# Mutating a minibinder against a DUF1667 protein

A loop arginine, paired with acidic binder side chains, stands out at this site on the DUF1667 domain-containing protein from Megasphaera. The site also offers a threonine-rich strand and a helix with a hydrophobic face. A 73-residue minibinder meets these surfaces with its first and third helices. All structures here are models, so every effect on binding is a prediction rather than a measurement.

Target sequence: MSTEEKYLNCINCPMGCKIHVTLNADTIITISGNTCPRGEVYARQEIINPQRMLTTTVRIQGGMLPLLPVVSQSTLPKRLIFDCVKVLQGVQIKAPVKMGDVIVHNILNSGVDIIASRDVKEKST

Starting binder: SQPQKLQDELYEVQIETIEELEKSKGKKAIKKILKKAKEKFEEIFTKHGVKLEKEDEEEIIFHFINLVIDAIS

Here is the predicted structure of the unmutated complex.
């Protein structure tokens, strides 16, 4: 009965095509807006293998906050998110930290860095 | 000790909340589950004696809630 619509930006070529996907009950009905076959492949991959931003915290020693908010620099496969969070549970860093600092490089060999999403200054004594 | 326990407890609530949302249907059930999760996060900060500015606490809680929302969408 209902048709869902999703819009994606193709990353496979310099064209950066805006791809329109229609779905019915999670089944892809149409893919359009791509100018090359790679755009269609990209869209199918995104639907089958969803990508999400990761947000969580890591422990920070000596900071004004006891936890440092972190975010992934780009999207990660949805299926990797909880494994990434598990890795981050074991991470501790020292204050100070500035927004954008790389906290974990190439998490789980994903090609994606985890970065600080805000500054955390050293705690005053 | 305390920062590790704090992180573990927040993570545990995060996971429990995702599991509850995966079983739920309807916007009212989702809102109720998220409100309960926020309250649990706040209780954990209080339990550990963490004294934060309201805005900082809310930012940390948001990072956990945002992941929950992303995980079920």
């Amino acid at each position: 009965m209902s048709t869902e619509e999703k819009y994606l930006n193709c990353i496979n070529c310099p064209m950066g095509c805006k791809i329109h996907v229609t779905l019915n009950a999670d089944t892809i009905i149409t893919i359009s807006g791509n100018t090359c076959p790679r755009g269609e492949v990209y869209a199918r991959q995104e639907i089958i293998n969803p990508q999400r931003m990761l947000t969580t915290t890591v422990r920070i020693q000596g900071g004004m906050l006891p936890l440092l908010p972190v975010v992934s620099q780009s999207t990660l496969p949805k299926r990797l998110i909880f494994d990434c969070v598990k890795v981050l549970q074991g991470v501790q860093i020292k204050a100070p930290v500035k927004m954008g600092d790389v906290i974990v490089h190439n998490i789980l060999n994903s090609g994606v860095d985890i970065i600080a999403s805000r500054d955390v200054k050293e705690k005053s004594t | 000790s305390q920062p590790q326990k704090l992180q573990d407890e927040l993570y545990e609530v995060q996971i429990e909340t995702i599991e509850e949302l995966e079983k739920s249907k309807g916007k009212k059930a989702i809102k109720k589950i998220l409100k309960k999760a926020k309250e649990k996060f706040e209780e954990i900060f209080t339990k550990h004696g963490v004294k934060l500015e309201k805005e900082d606490e809310e930012e940390i809680i948001f990072h956990f809630i945002n992941l929950v929302i992303d995980a079920i969408s």

Each round makes one mutation in the current lead, the best design so far, beginning with the starting binder.

## Round 1: E59->R

Problem: What does reversing a charge on binder helix 3 with E59->R do?

Solution: Computed binding goes down. E59 forms a salt bridge with target R118, whereas the mutant cannot be placed with confidence. Arginine probably replaces attraction with repulsion.

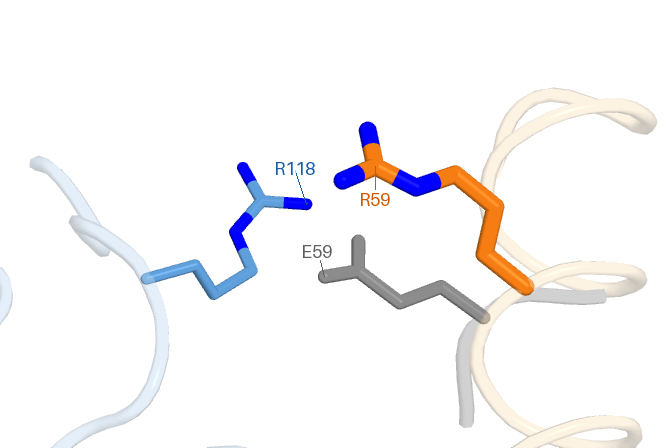
E59->R overlaid on the earlier pose near target R118, with the old side chain gray, the new one orange and target residues blue. In every panel, a dashed line is a polar contact in that particular model; a bond that most other predictions lack is treated as absent in the text.

## Round 2: D8->Q

Problem: How does D8->Q, removing a charge from helix 1, fare?

Solution: It is computed to be unfavorable. D8 only grazes target Q89, and the mutant has no reliable pose. So faint a contact does not explain the loss.

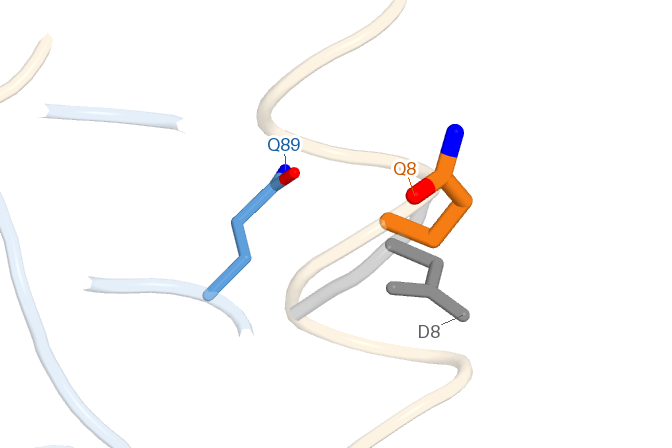
D8->Q beside target Q89.

## Round 3: L6->F

Problem: What follows when L6->F puts an aromatic ring on helix 1?

Solution: Computed binding holds about level, so L6 stays. Leucine rests against target P66 and L67, while phenylalanine merely brushes L67. Shifts nearby may offset this: binder Q4 loses its hydrogen bond to target R59, but binder D8 gains a salt bridge there.

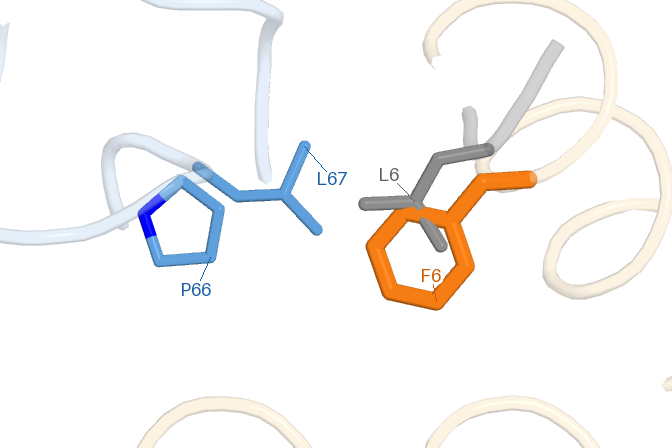
L6->F with target P66 and L67.

## Round 4: I60->V

Problem: Does trimming a carbon from helix 3 with I60->V matter?

Solution: Yes, computed binding goes down. I60 lightly touches target T57, L67 and P69, and with valine the binder's placement becomes uncertain. Isoleucine may fill space more usefully than those light contacts suggest.

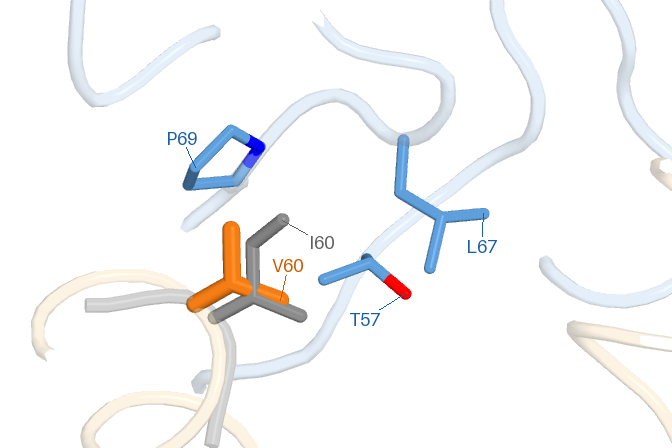
I60->V near target T57, L67 and P69.

## Round 5: S73->N

Problem: What does S73->N do at the binder's C-terminus?

Solution: It is computed to be roughly neutral and is not kept. Either residue hydrogen-bonds to target R52 through its backbone, which likely makes the side chain secondary. Binder A71 loses its packing against target F82.

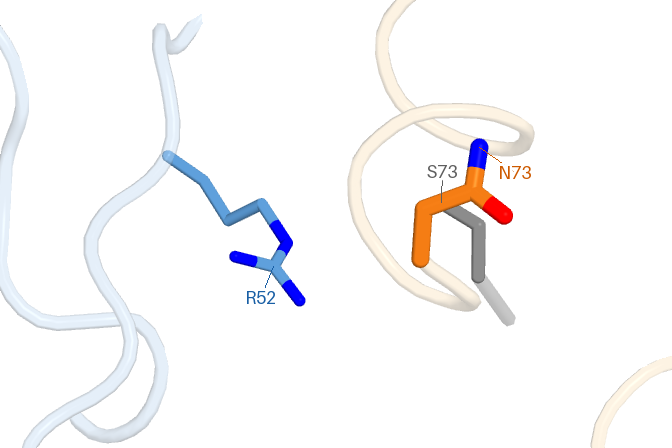
S73->N beside target R52.

## Round 6: N66->W

Problem: How is the bulk of N66->W on helix 3 received?

Solution: Computed binding barely moves, and N66 remains. Tryptophan lies against target T55, which asparagine hardly reaches, but the extra contact brings no evident benefit.

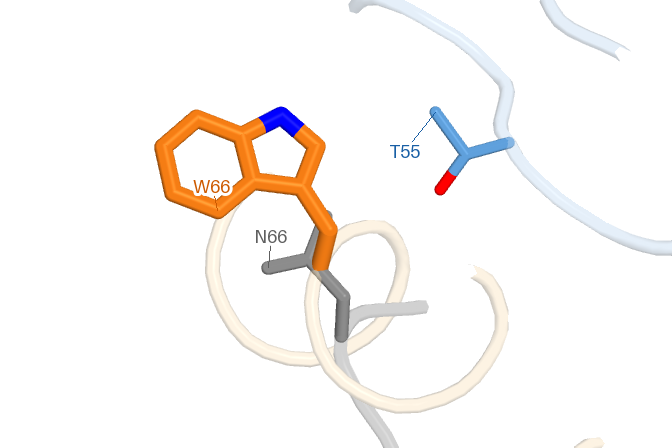
N66->W next to target T55.

## Round 7: D56->E

Problem: D56->E lengthens an acidic side chain on helix 3. What is the effect?

Solution: The mutation is computed to be unfavorable. D56 sits against target L65 and forms a salt bridge with R118; the mutant yields no dependable complex. Since the charge is preserved, reach and geometry probably matter too.

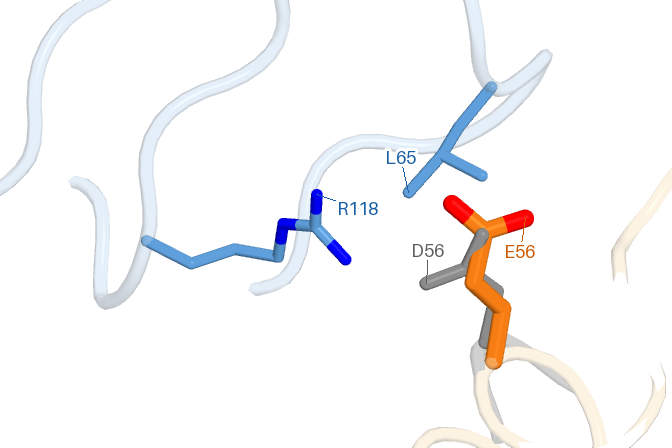
D56->E overlaid on the earlier pose, with target L65 and R118.

## Round 8: E59->A

Problem: What happens when E59->A cuts this helix 3 side chain to a methyl group?

Solution: Computed binding goes down, and the pose is uncertain. Alanine cannot reproduce the salt bridge to target R118. Together with round 1, this suggests that losing the acid is costly even without added repulsion.

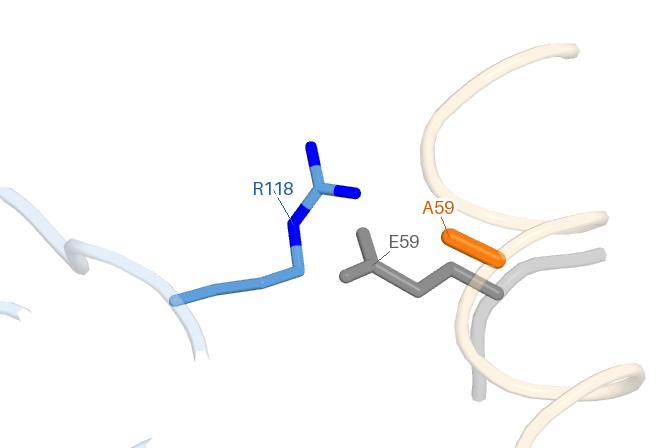
E59->A facing target R118.

## Round 9: I60->W

Problem: How does the binder respond when I60->W enlarges this helix 3 residue?

Solution: Computed binding goes down sharply. Light contacts with target T57, L67 and P69 give way to a complex that cannot be modeled confidently. Tryptophan may crowd the interface, and since valine also loses ground, the space seems suited to isoleucine's size.

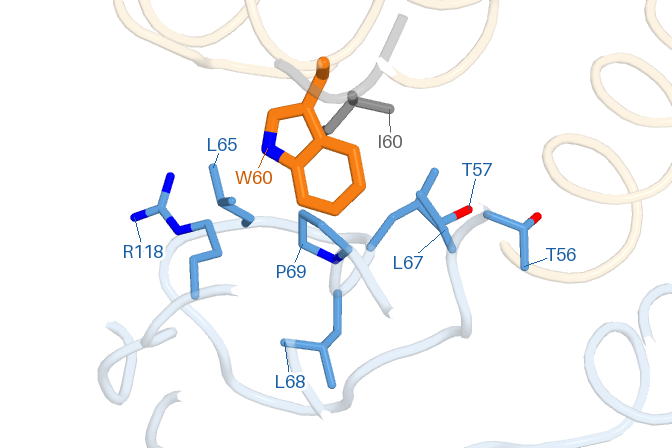
I60->W overlaid on the earlier pose, among target residues including T57, L67 and P69.

## Round 10: A71->M

Problem: What comes of A71->M, a longer side chain near the end of helix 3?

Solution: It is computed to be strongly favorable and becomes the current lead. Both residues make a backbone hydrogen bond to target K78. Alanine packs only against target F82, whereas methionine also reaches K78 and I81, its flexible nonpolar chain probably filling vacant space. Among other shifts, binder D8 gains a hydrogen bond to target Q89, and binder Y11 to the backbone of target T57.

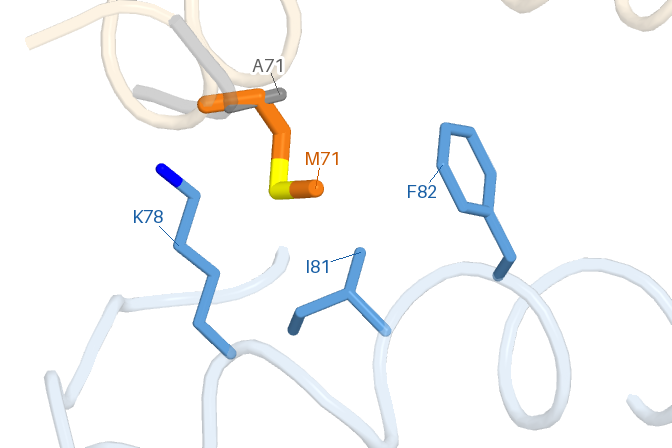
A71->M with target K78, I81 and F82.

## Round 11: F45->Y

Problem: What does adding a hydroxyl on helix 2 with F45->Y do?

Solution: Computed binding goes down steeply. F45 just grazes target L67, and tyrosine makes no consistent target contact. This hardly accounts for so large a loss; the hydroxyl may instead disturb the binder's own core.

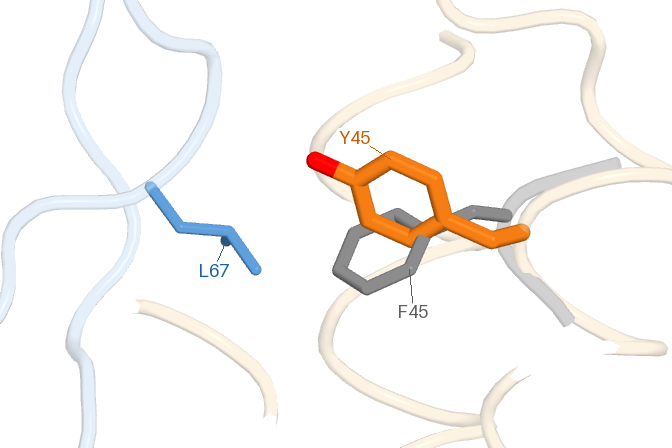
F45->Y near target L67.

## Round 12: S73->N

Problem: With M71 in place, how does the terminal mutation S73->N fare?

Solution: Computed binding is essentially unchanged, so serine stays. The backbone hydrogen bond to target R52 persists with either side chain.

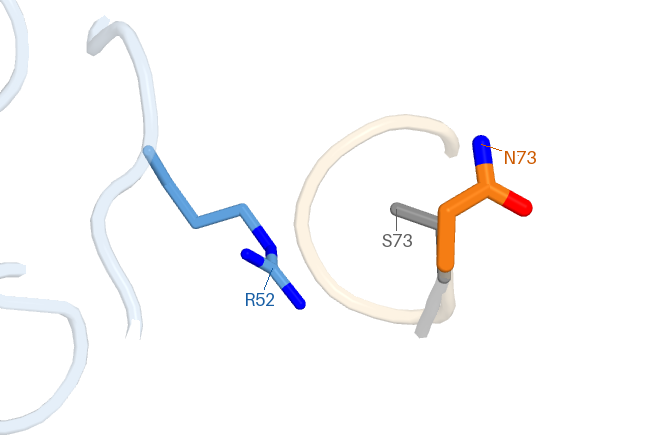
S73->N shown with target R52.

## Round 13: H63->T

Problem: H63->T trades a ring on helix 3 for a small, branched side chain. What results?

Solution: Computed binding goes up, and T63 joins M71 in the current lead. Threonine keeps the backbone hydrogen bond to target T55 and the packing against T55 and T56. Histidine's hydrogen bond to target S117 and packing against P69 drop out in this model, as do some helix 1 contacts. These losses do not explain the gain, though a compact residue may sit more easily against the strand.

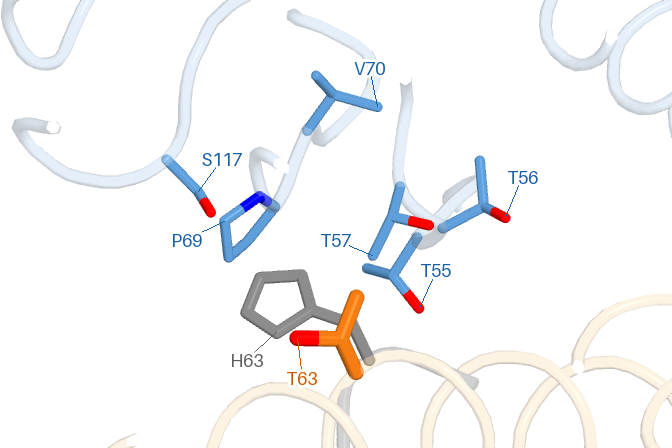
H63->T among target residues including T55, T56, P69 and S117.

## Round 14: Y11->V

Problem: What happens when Y11->V removes an aromatic ring from helix 1?

Solution: The change is computed to be favorable and is carried forward. Tyrosine hydrogen-bonds to the backbone of target T57 and lies against V85 and Q89; valine retains only the Q89 contact. However, binder Q14 now hydrogen-bonds to target T56 and the T55 backbone, and binder D8 to target Q89. The smaller residue plausibly lets its neighbors approach.

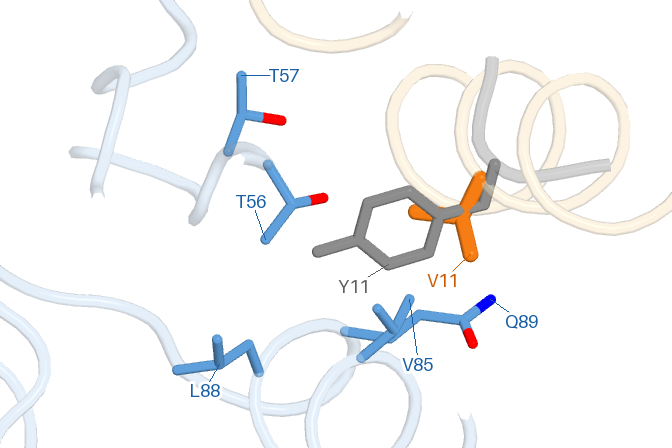
Y11->V with target T56, T57, V85, L88 and Q89.

## Round 15: Q7->H

Problem: How does Q7->H, exchanging an amide for an imidazole on helix 1, turn out?

Solution: It is computed to be about neutral, and Q7 is retained. Both residues hydrogen-bond to the backbone and side chain of target T57 and touch R59 and L67. Histidine adds packing against target T57 and V58, perhaps offset by losses elsewhere, including binder Q4's hydrogen bond to target R59.

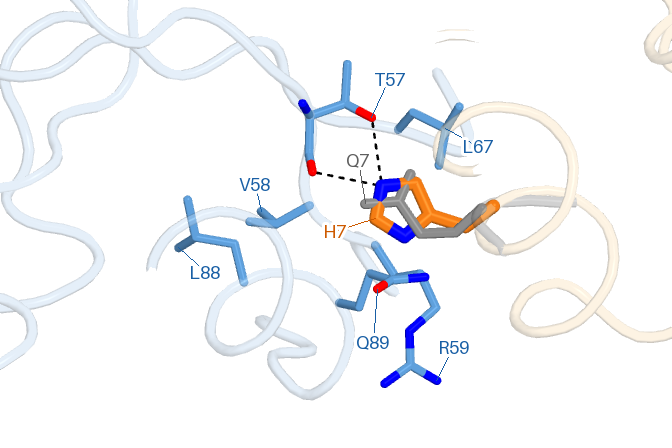
Q7->H among target residues including T57, V58, R59 and L67.

## Round 16: D70->N

Problem: Does neutralizing a helix 3 acid with D70->N matter?

Solution: Computed binding stays much the same, as the current lead keeps D70. Packing against target R52 is lost, but the binder's backbone still hydrogen-bonds to R52, and the bond to the backbone of target M53 survives. Neither bond requires a charge, which may explain the tolerance.

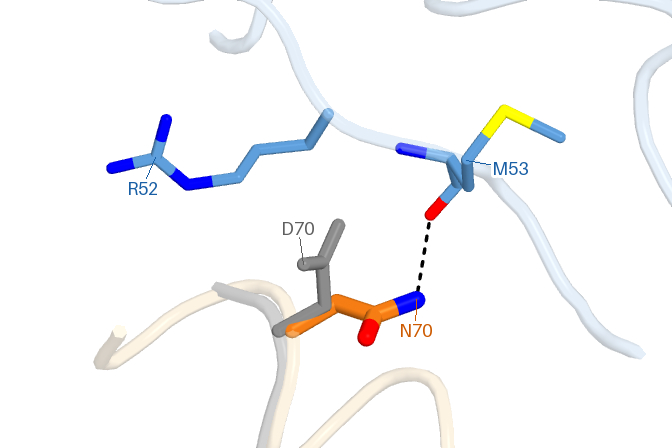
D70->N beside target R52 and M53.

## Round 17: S73->N

Problem: What does S73->N do in a binder carrying V11, T63 and M71?

Solution: Again it is computed to be roughly neutral and is set aside. The terminal backbone still bonds to target R52, while binder I15 loses its packing against target K86 at no apparent cost.

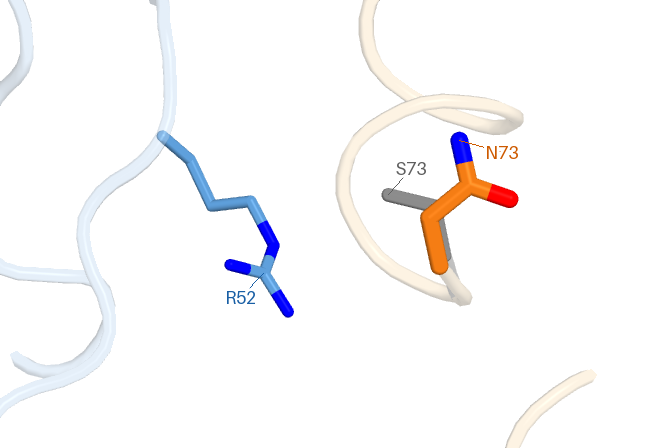
S73->N next to target R52.

## Round 18: Q4->K

Problem: What follows when Q4->K adds a positive charge early in helix 1?

Solution: Computed binding shows little change, so Q4 stays. Lysine still rests against target R59, but gives up hydrogen bonds to R59 and the Q89 backbone and brings like charges together. New contacts may compensate: binder Q7 hydrogen-bonds to target R59, and binder L52 meets target L65.

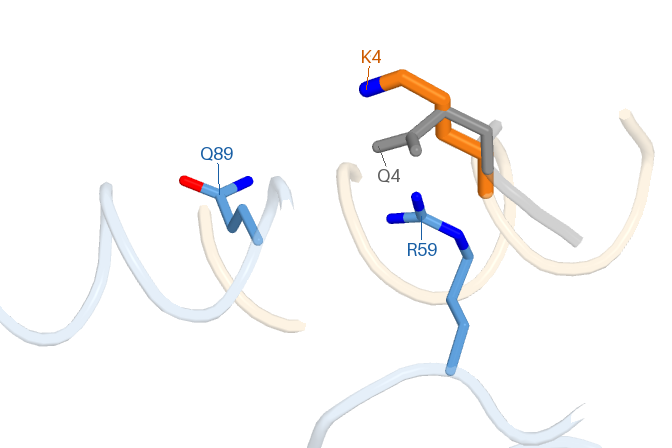
Q4->K with target R59 and Q89.

## The resulting design: Y11->V + H63->T + A71->M

The best design overall carries these three mutations. Its computed binding is far above that of the starting binder, and its interface is modeled with confidence.

Final binder: SQPQKLQDELVEVQIETIEELEKSKGKKAIKKILKKAKEKFEEIFTKHGVKLEKEDEEEIIFTFINLVIDMIS

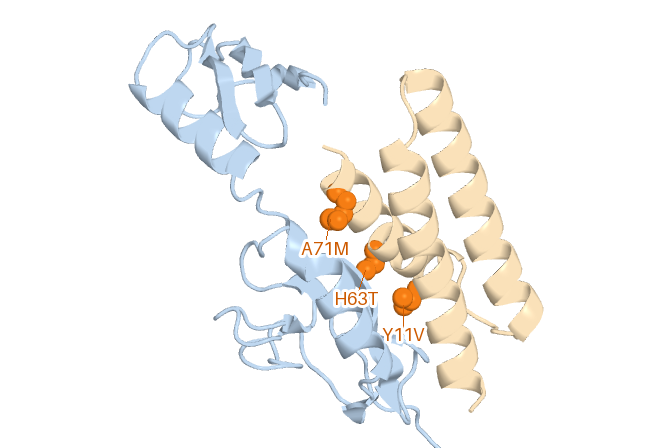
The final complex, with the target pale blue, the binder pale orange and the side chains of Y11->V + H63->T + A71->M as orange spheres.

## What this target wants

The predictions favor a long, flexible nonpolar side chain at binder position 71, where methionine covers target K78, I81 and F82 and gives the largest gain. Binder I15, I18 and L67, never varied, also pack against that target helix.

Along the target's T55 to T57 strand, the models prefer compact residues, threonine at binder position 63 and nearby valine at 11, with binder Q7 and Q14 supplying hydrogen bonds. Opposite target R118 they favor acids: aspartate specifically at binder position 56, and glutamate at 59. Binder positions 70 and 73 hold target R52 through their backbones, and each tolerates asparagine.

The predictions argue against removing or reversing the charge of binder E59, lengthening D56, resizing I60, or introducing D8->Q or F45->Y. Extra contact alone, as with N66->W, earns nothing: added bulk is predicted to pay where it reaches the target's hydrophobic helix face.